# A nanobody against a nonstructural protein, side chain by side chain

A glutamate stands out on the target, a nonstructural protein: it sits in a helix just beyond a strand bearing proline and valine, placing a negative charge beside a nonpolar surface. Every structure and binding outcome here comes from computation, with no experimental measurement behind it.

Target sequence, possibly one domain of the protein: MIHYQFSIYDSKAGAYLPPFILPREEMAIRTFGDCINATDHQFSLHPEDYTLFRLGTWDDETARFTPEANGPHPVGNGVEFIRHQSPDYDHAAETSQDPKLETFSHEPSVLTSATGSNSTE

Starting nanobody (VHH) sequence: QVQLQESGGGLVQAGGSLRLSCKASGIIFSRYLVTWYRQAPGKERELVALIFTHGKTHTVDSVKGRFTISRDNVQNTVYLEMNNLKPEDTAVYYCNAYRRLTGEDYWGQGTQVTVSS

Folding the sequences together gives this model.
């Protein structure tokens, strides 16, 4: 099965945070959106500083990563994921994905940390 | 039929300026994340600048202060203004339009920029 690898670019740090893998881009969009709208998440404190990128695919049968042919592909900036102030009509994108099993894959530590811890989780 | 057409490339001396254009047909560009990429000979393609649907822009550090991305919704066109050009800016420049809502991902054919020393 092919999975997708993602990262969050932190514009203040000038760096991509540790990557994470999810089965579909729609799950990354939903999970990142949840972080942006969380009460105490690092991304919710400064949503303009964080941009979701798709990095490539990961094959769970061979453990091989294949990068995006054109390098990291931007998906969206954190401001676009604010649910009560979206200026770009992305409301349908935030709700277009039927809730799948939230436990389908383990949530990456970068998406769960309120303090933005990078490598320990 | 969706098409992205890059134009405005060419040969320029170091320190000079160019303005690249990416004109879209078949889509409304303001609903897309628009990104300029470039590919130098023997190098991997790299992101240069992007403009989000909400109008915020980002440029990579190597061109920050020299390149400016902008959007003209009336002309359905995105621009890359390139100032103080350097030989290392020599590349084919590509326009990409992406919409995460639909998964639409369109590419232009590229325009050559050559900066002579």
């Amino acid at each position: 099965m092919i999975h997708y690898q993602f990262s969050i670019y932190d514009s203040k740090a000038g760096a991509y945070l540790p990557p994470f893998i999810l089965p579909r881009e729609e799950m990354a969009i939903r999970t990142f959106g949840d972080c942006i709208n969380a009460t105490d998440h690092q991304f919710s404190l400064h949503p303009e500083d964080y941009t979701l990128f798709r990095l490539g695919t990961w094959d769970d049968e061979t453990a091989r990563f294949t990068p995006e042919a054109n390098g990291p592909h931007p998906v969206g900036n954190g401001v676009e994921f604010i649910r009560h102030q979206s200026p770009d009509y992305d409301h349908a994108a935030e709700t277009s994905q039927d809730p799948k099993l939230e436990t389908f894959s383990h949530e990456p530590s970068v998406l769960t940390s309120a303090t933005g811890s990078n490598s320990t989780e | 039929q969706v098409q992205l057409q890059e134009s405005g490339g060419g040969l320029v001396q170091a320190g000079g300026s160019l303005r690249l254009s990416c004109k879209a047909s078949g889509i409304i560009f303001s609903r897309y994340l628009v990104t300029w990429y470039r590919q130098a000979p023997g190098k991997e393609r790299e992101l240069v600048a992007l403009i989000f649907t909400h109008g915020k822009t980002h440029t990579v550090d190597s061109v920050k202060g020299r390149f400016t991305i902008s959007r003209d919704n009336v002309q359905n066109t995105v621009y890359l203004e390139m100032n103080n050009l350097k030989p290392e800016d020599t590349a084919v420049y590509y326009c990409n339009a992406y919409r995460r809502l639909t998964g639409e991902d369109y590419w232009g054919q590229g325009t050559q920029v050559t900066v002579s020393s």

Numbering runs sequentially along each chain, without an antibody scheme. That glutamate, target E80, initially meets the binder's CDR2 and CDR3 loops, while the binder's framework lies against target F53, N70, P72 and P74. Every change is made to the binder, starting from the working design, meaning the best so far.

## The CDR loops and the rim of the site

Q: What follows from R31S, L33A and T53S together? In CDR1, R31 has no stable contact and L33 rests on target P74 and V75; T53 in CDR2 grazes target E80.

A: The design is a far poorer predicted binder, and no reliable complex emerges. Shrinking the leucine may remove useful packing, but its effect cannot be separated from the others.

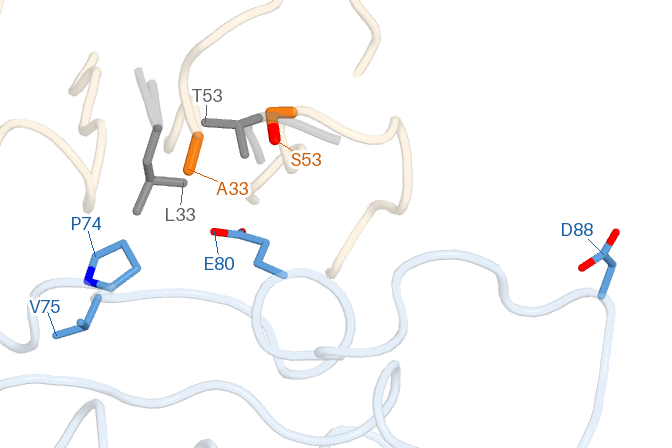
L33A and T53S near target P74, V75 and E80, with old side chains in gray, new ones in orange and target residues in blue. The close-ups each come from a single predicted structure, whose polar contacts are dashed; some don't hold up in repeat predictions, and the text doesn't count them.

Q: D105 in CDR3 forms a salt bridge with target R54, and both touches and hydrogen-bonds to target H73. How does D105Y fare?

A: It is expected to reduce affinity. Tyrosine still lies against H73, but both polar links disappear, as does the packing of binder L33 on target V75 and binder H54 on target E80. A neutral ring probably cannot replace a carboxylate beside arginine.

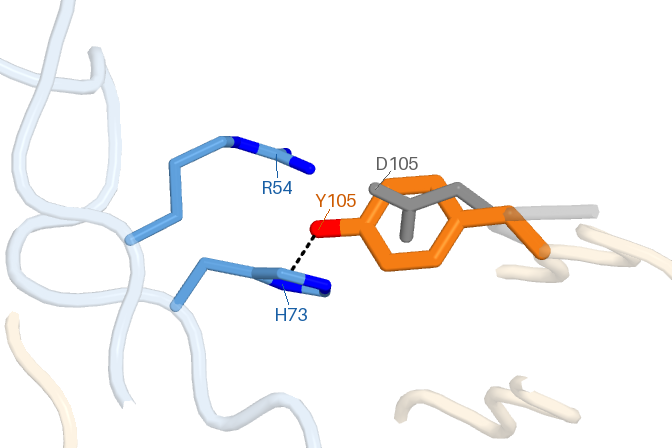
D105Y beside target R54 and H73.

Q: H58 in CDR2 leans on target Y9. What does H58L do?

A: This design is superior by the score and becomes the working design. Leucine keeps the Y9 contact, although binder K56 loses its hydrogen bond to the backbone of target E48. A nonpolar side chain plausibly suits the tyrosine ring better, being cheaper to withdraw from water.

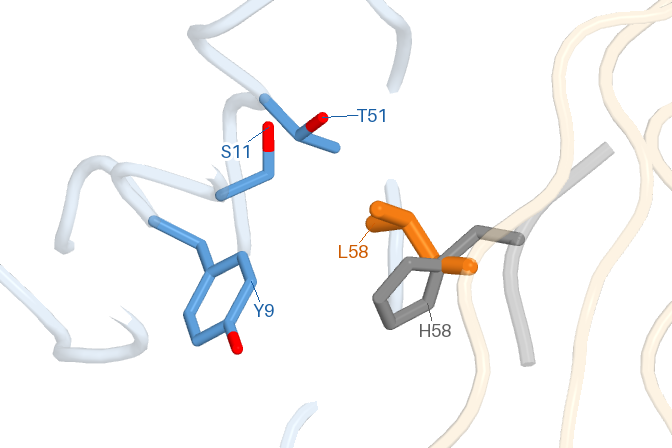
H58L with target Y9, S11 and T51.

Q: Neither T57 in CDR2 nor L101 in CDR3 consistently touches the target. What comes of T57I with L101E?

A: The pair is computed to be favorable, and both are carried forward. Neither new residue makes a lasting contact either, so the contacts leave this gain unexplained.

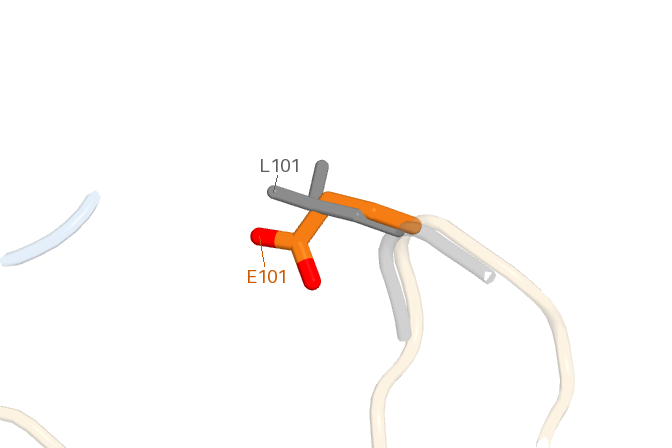
L101E, with no target residue near enough to draw.

Q: F29 in CDR1 also lacks a regular partner on the target. Does F29L matter?

A: It is predicted to be tolerated, with essentially no difference, and the working design keeps F29. Leucine likewise finds no partner, consistent with a position outside the interface.

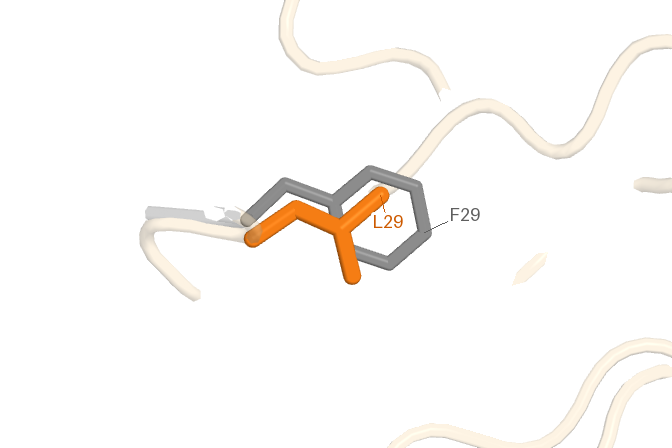
F29L, with no target residue within drawing distance.

## Around target P74 and E80

Q: What if L33, the CDR1 residue covering target P74 and V75, undergoes the single change L33T?

A: The result is inferior by the score and is set aside. Threonine only brushes target P74 and E80. Binder L47 also leaves P74, and binder H54 loses its hydrogen bond to E80. In this background, the shorter, more polar side chain seems to loosen the surrounding fit.

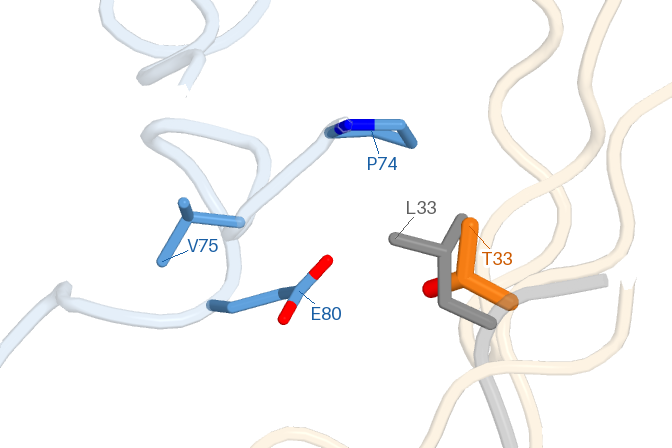
L33T near target P74, V75 and E80.

Q: In CDR2, T53 skims target E80 and L58 meets target Y9. Y98 in CDR3 hydrogen-bonds to target E25 and lies on H73 and V75. Where do T53H, L58R and Y98D lead?

A: Together they are predicted to be severely damaging, and the binder cannot be placed with confidence. Aspartate might repel target E25, and arginine puts a charge where leucine was favored, but no single cause is established.

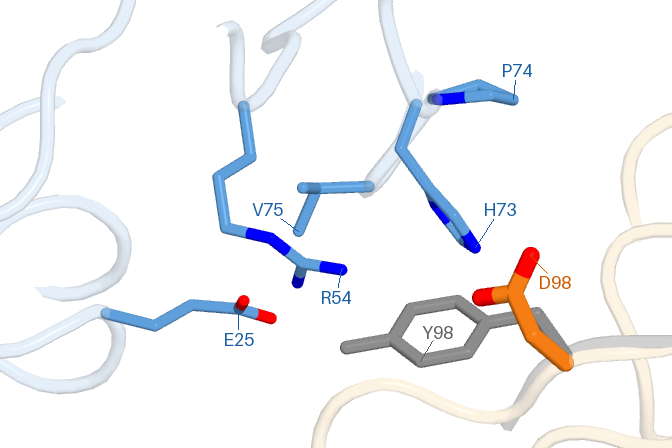
Y98D, laid onto the earlier design's pose, among target E25, R54, H73, P74 and V75.

Q: F52 in CDR2 spreads across target T51, G76, N77 and E80. What should we expect from F52N?

A: A poorer predicted binder results. Asparagine touches and hydrogen-bonds to E80 but gives up the rest of that surface. Binder H54 loses its N77 packing and E80 hydrogen bond, while binder K56 reaches target N77 and binder L58 reaches target F53. The ring's broad coverage appears to be worth more than these gains.

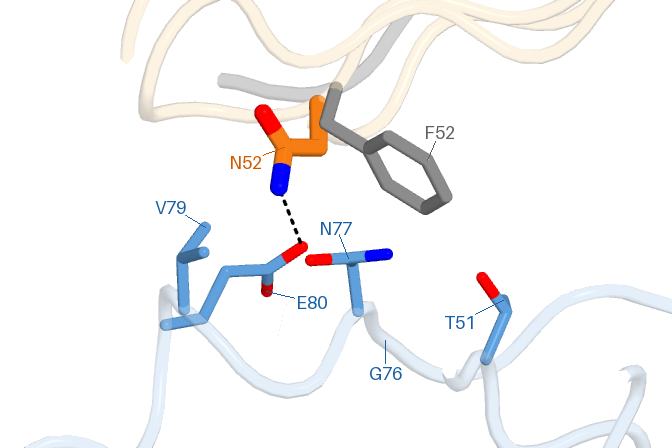
F52N with target T51, G76, N77 and E80.

Q: F52 therefore stays on that surface, while R100 in CDR3 contacts target I29, V75 and F81, hydrogen-bonds to the V75 backbone and forms a salt bridge with E80. How about F52W with R100M?

A: The combination is computed to be strongly unfavorable. Tryptophan adds contact with V75, and methionine preserves arginine's packing. However, arginine's polar links vanish, along with the hydrogen bond from binder H54 to E80. Leaving that glutamate without these partners is a plausible cost, though the bulkier ring may contribute.

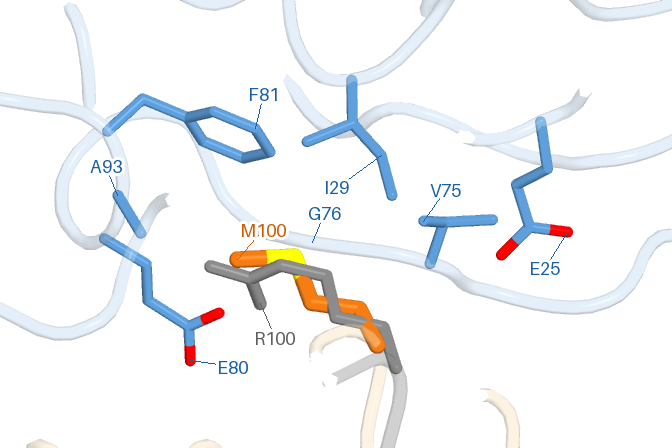
R100M amid target I29, V75, E80 and F81.

Q: T35 in CDR1 just reaches target P74. H54 in CDR2 sits against target N77, V79 and E80, hydrogen-bonding to the last, and binder Y98 engages target E25, H73 and V75. What happens with T35M, H54Y and Y98F?

A: This design is far inferior by the score and yields no trustworthy binding arrangement. Larger residues at 35 and 54 could crowd the interface, and phenylalanine lacks the hydroxyl that bonded to E25; their shares are unknown.

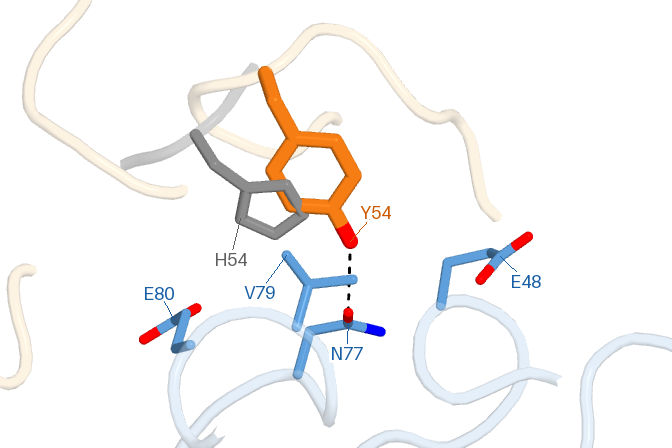
H54Y near target E48, N77, V79 and E80.

## CDR2 and its neighbors

Q: In CDR1, F29 has no persistent contact and L33 covers target P74 and V75; K56 in CDR2 rests against target E48. What do F29L, L33T and K56V do together?

A: They are expected to enhance affinity, and all three enter the working design. L29 remains uninvolved, T33 grazes P74, and V56 settles against target N77. Binder Y37 gains target G71, binder L58 gains target F53, and binder H54 switches its hydrogen bond from E80 to N77. Binder L47 loses P74, and binder Y98 loses its bond to E25.

Alone, F29L is neutral and L33T unfavorable in the predictions. Valine may permit a different seating of CDR2, but K56V is not tested alone, so the gain belongs to the combination.

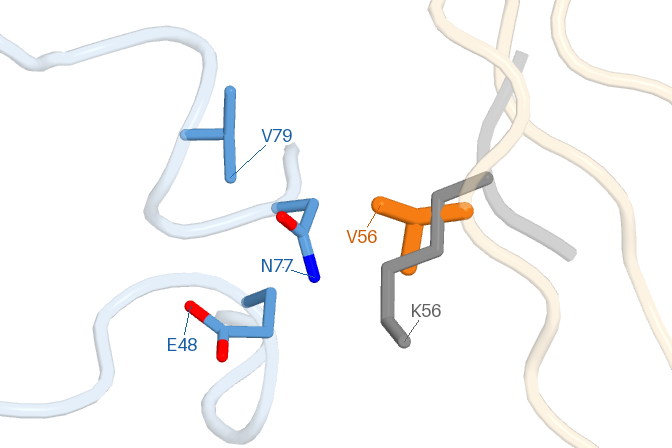
K56V beside target E48, N77 and V79.

Q: Binder F52 now meets target T51, G76 and N77, and binder V56 meets N77. Binder R100 holds target V75 and F81 while pairing with E80. What is the effect of F52E, V56Y and R100F?

A: They are expected to reduce affinity sharply, and no dependable complex is found. Adding a negative charge near E80 while removing its positive partner could explain this, as could extra bulk at 56.

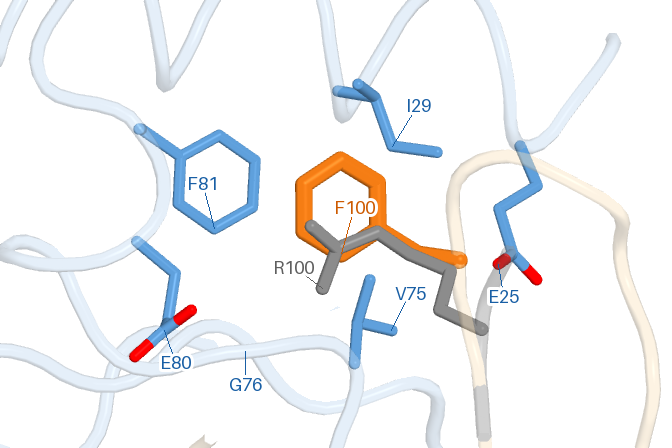
R100F among target I29, V75, E80 and F81.

Q: Binder H54 hydrogen-bonds to target N77 and presses against N77, V79 and E80; binder L58 nestles among target Y9, T51 and F53. How do H54G and L58F turn out?

A: The pair makes a much poorer predicted binder. Glycine holds no contact, and phenylalanine keeps Y9 and F53 but loses T51. Binder F52 gains target P74, yet binder Y37 releases target G71 and P72, and binder L47 leaves target F53. A gap at one position and bulk at the other may tilt the framework away.

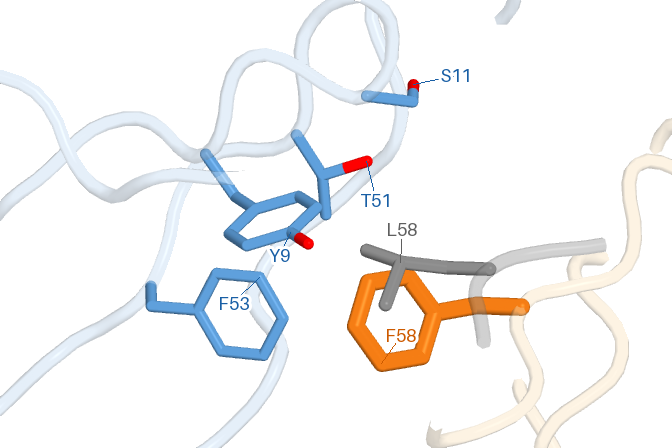
L58F with target Y9, S11, T51 and F53.

Q: And H54F alone, replacing that same histidine against target N77, V79 and E80?

A: The design is about level by the score, so H54 stays. Phenylalanine keeps the packing without the N77 hydrogen bond, and binder D105 gains a hydrogen bond to target H73. This suggests that a ring's shape matters more here than its polarity.

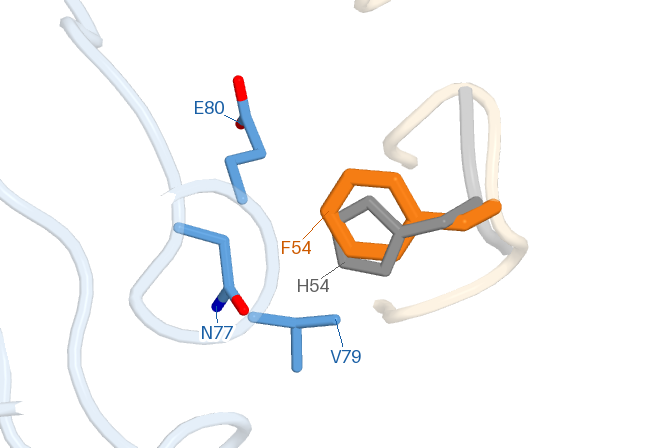
H54F against target N77, V79 and E80.

Q: With binder L58 touching target Y9, T51 and F53, what does the reversal L58H bring?

A: It is predicted to be highly damaging. Histidine touches only Y9, and binder Y37 loses target G71, although binder R100 gains target I29. Leucine now outperforms histidine in both backgrounds, probably because it fits this largely aromatic patch better.

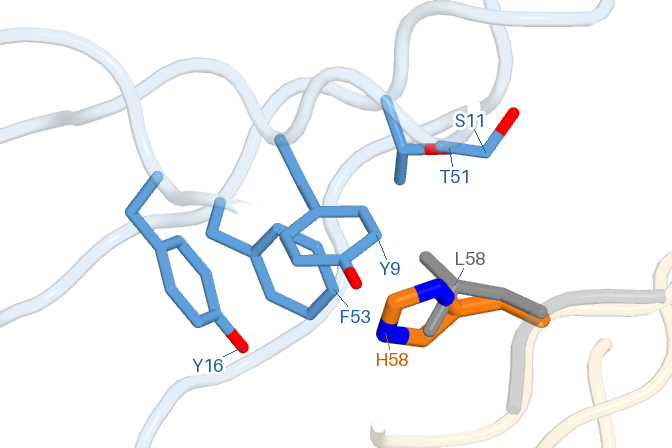
L58H near target Y9, Y16, T51 and F53.

Q: Binder H54 spans target N77, V79 and E80, binder V56 adjoins N77, and binder L58 occupies the target's Y9, T51 and F53 patch. What about H54M, V56K and L58F?

A: The set is computed to be very unfavorable. Methionine retains V79 and E80 but loses N77, lysine reaches target E48 and N77, and phenylalanine again misses T51. Binder Y37 loses target G71. New links from binder F52, Y98 and D105 to target E80, E25 and H73, respectively, do not compensate. Both designs containing F58 fare badly, which suggests a poor fit without isolating it.

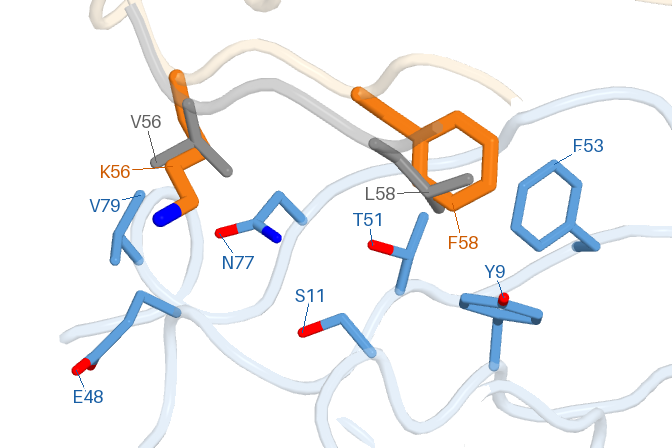
L58F and V56K with target Y9, E48, T51, F53 and N77.

Q: L50 in CDR2 lies against target F53 and P74. How does L50M compare?

A: It is inferior by the score, and leucine is retained. Methionine touches the same residues, while binder Y37 loses target G71 and binder D105 gains a hydrogen bond to target H73. The contacts explain little; branched leucine may simply fit more snugly than flexible methionine.

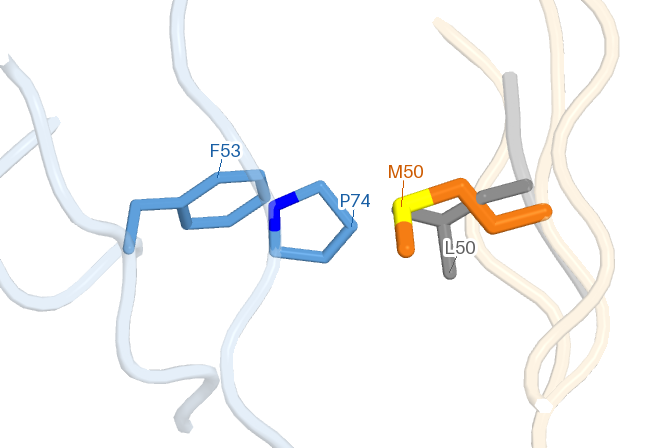
L50M beside target F53 and P74.

## The whole interface

The best design overall carries F29L, L33T, K56V, T57I, H58L and L101E. It is a far better predicted binder than the start, with a confidently modelled interface.

Final sequence: QVQLQESGGGLVQAGGSLRLSCKASGIILSRYTVTWYRQAPGKERELVALIFTHGVILTVDSVKGRFTISRDNVQNTVYLEMNNLKPEDTAVYYCNAYRRETGEDYWGQGTQVTVSS

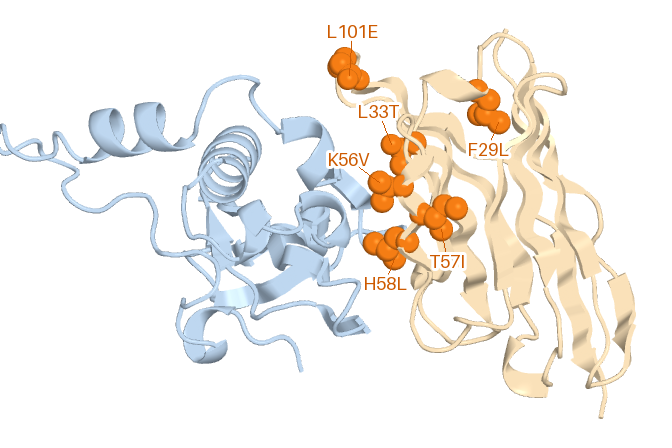
The final complex, with the target pale blue, the binder pale orange and side chains that differ from the start as orange spheres.

The predictions favor a largely nonpolar CDR2 face. The clearest preference is leucine at binder position 58, against target Y9, T51 and F53. Alongside it go leucine at 50, phenylalanine at 52, and either histidine or phenylalanine at 54. Valine at 56, beside target N77, is supported only as part of a combination.

Around that face, the favored design keeps binder R100 paired with target E80, binder Y98 on target H73, and aspartate at binder position 105. Framework residues Y37, R45 and W107 hold the target's N70 to P72 loop, though none is varied here.

The predictions argue against histidine at binder position 58, asparagine at 52, methionine at 50 and tyrosine at 105. Less certainly, since the evidence comes from combined changes, they also discourage larger side chains at 58 and trading the charge of R100 for nonpolar packing alone.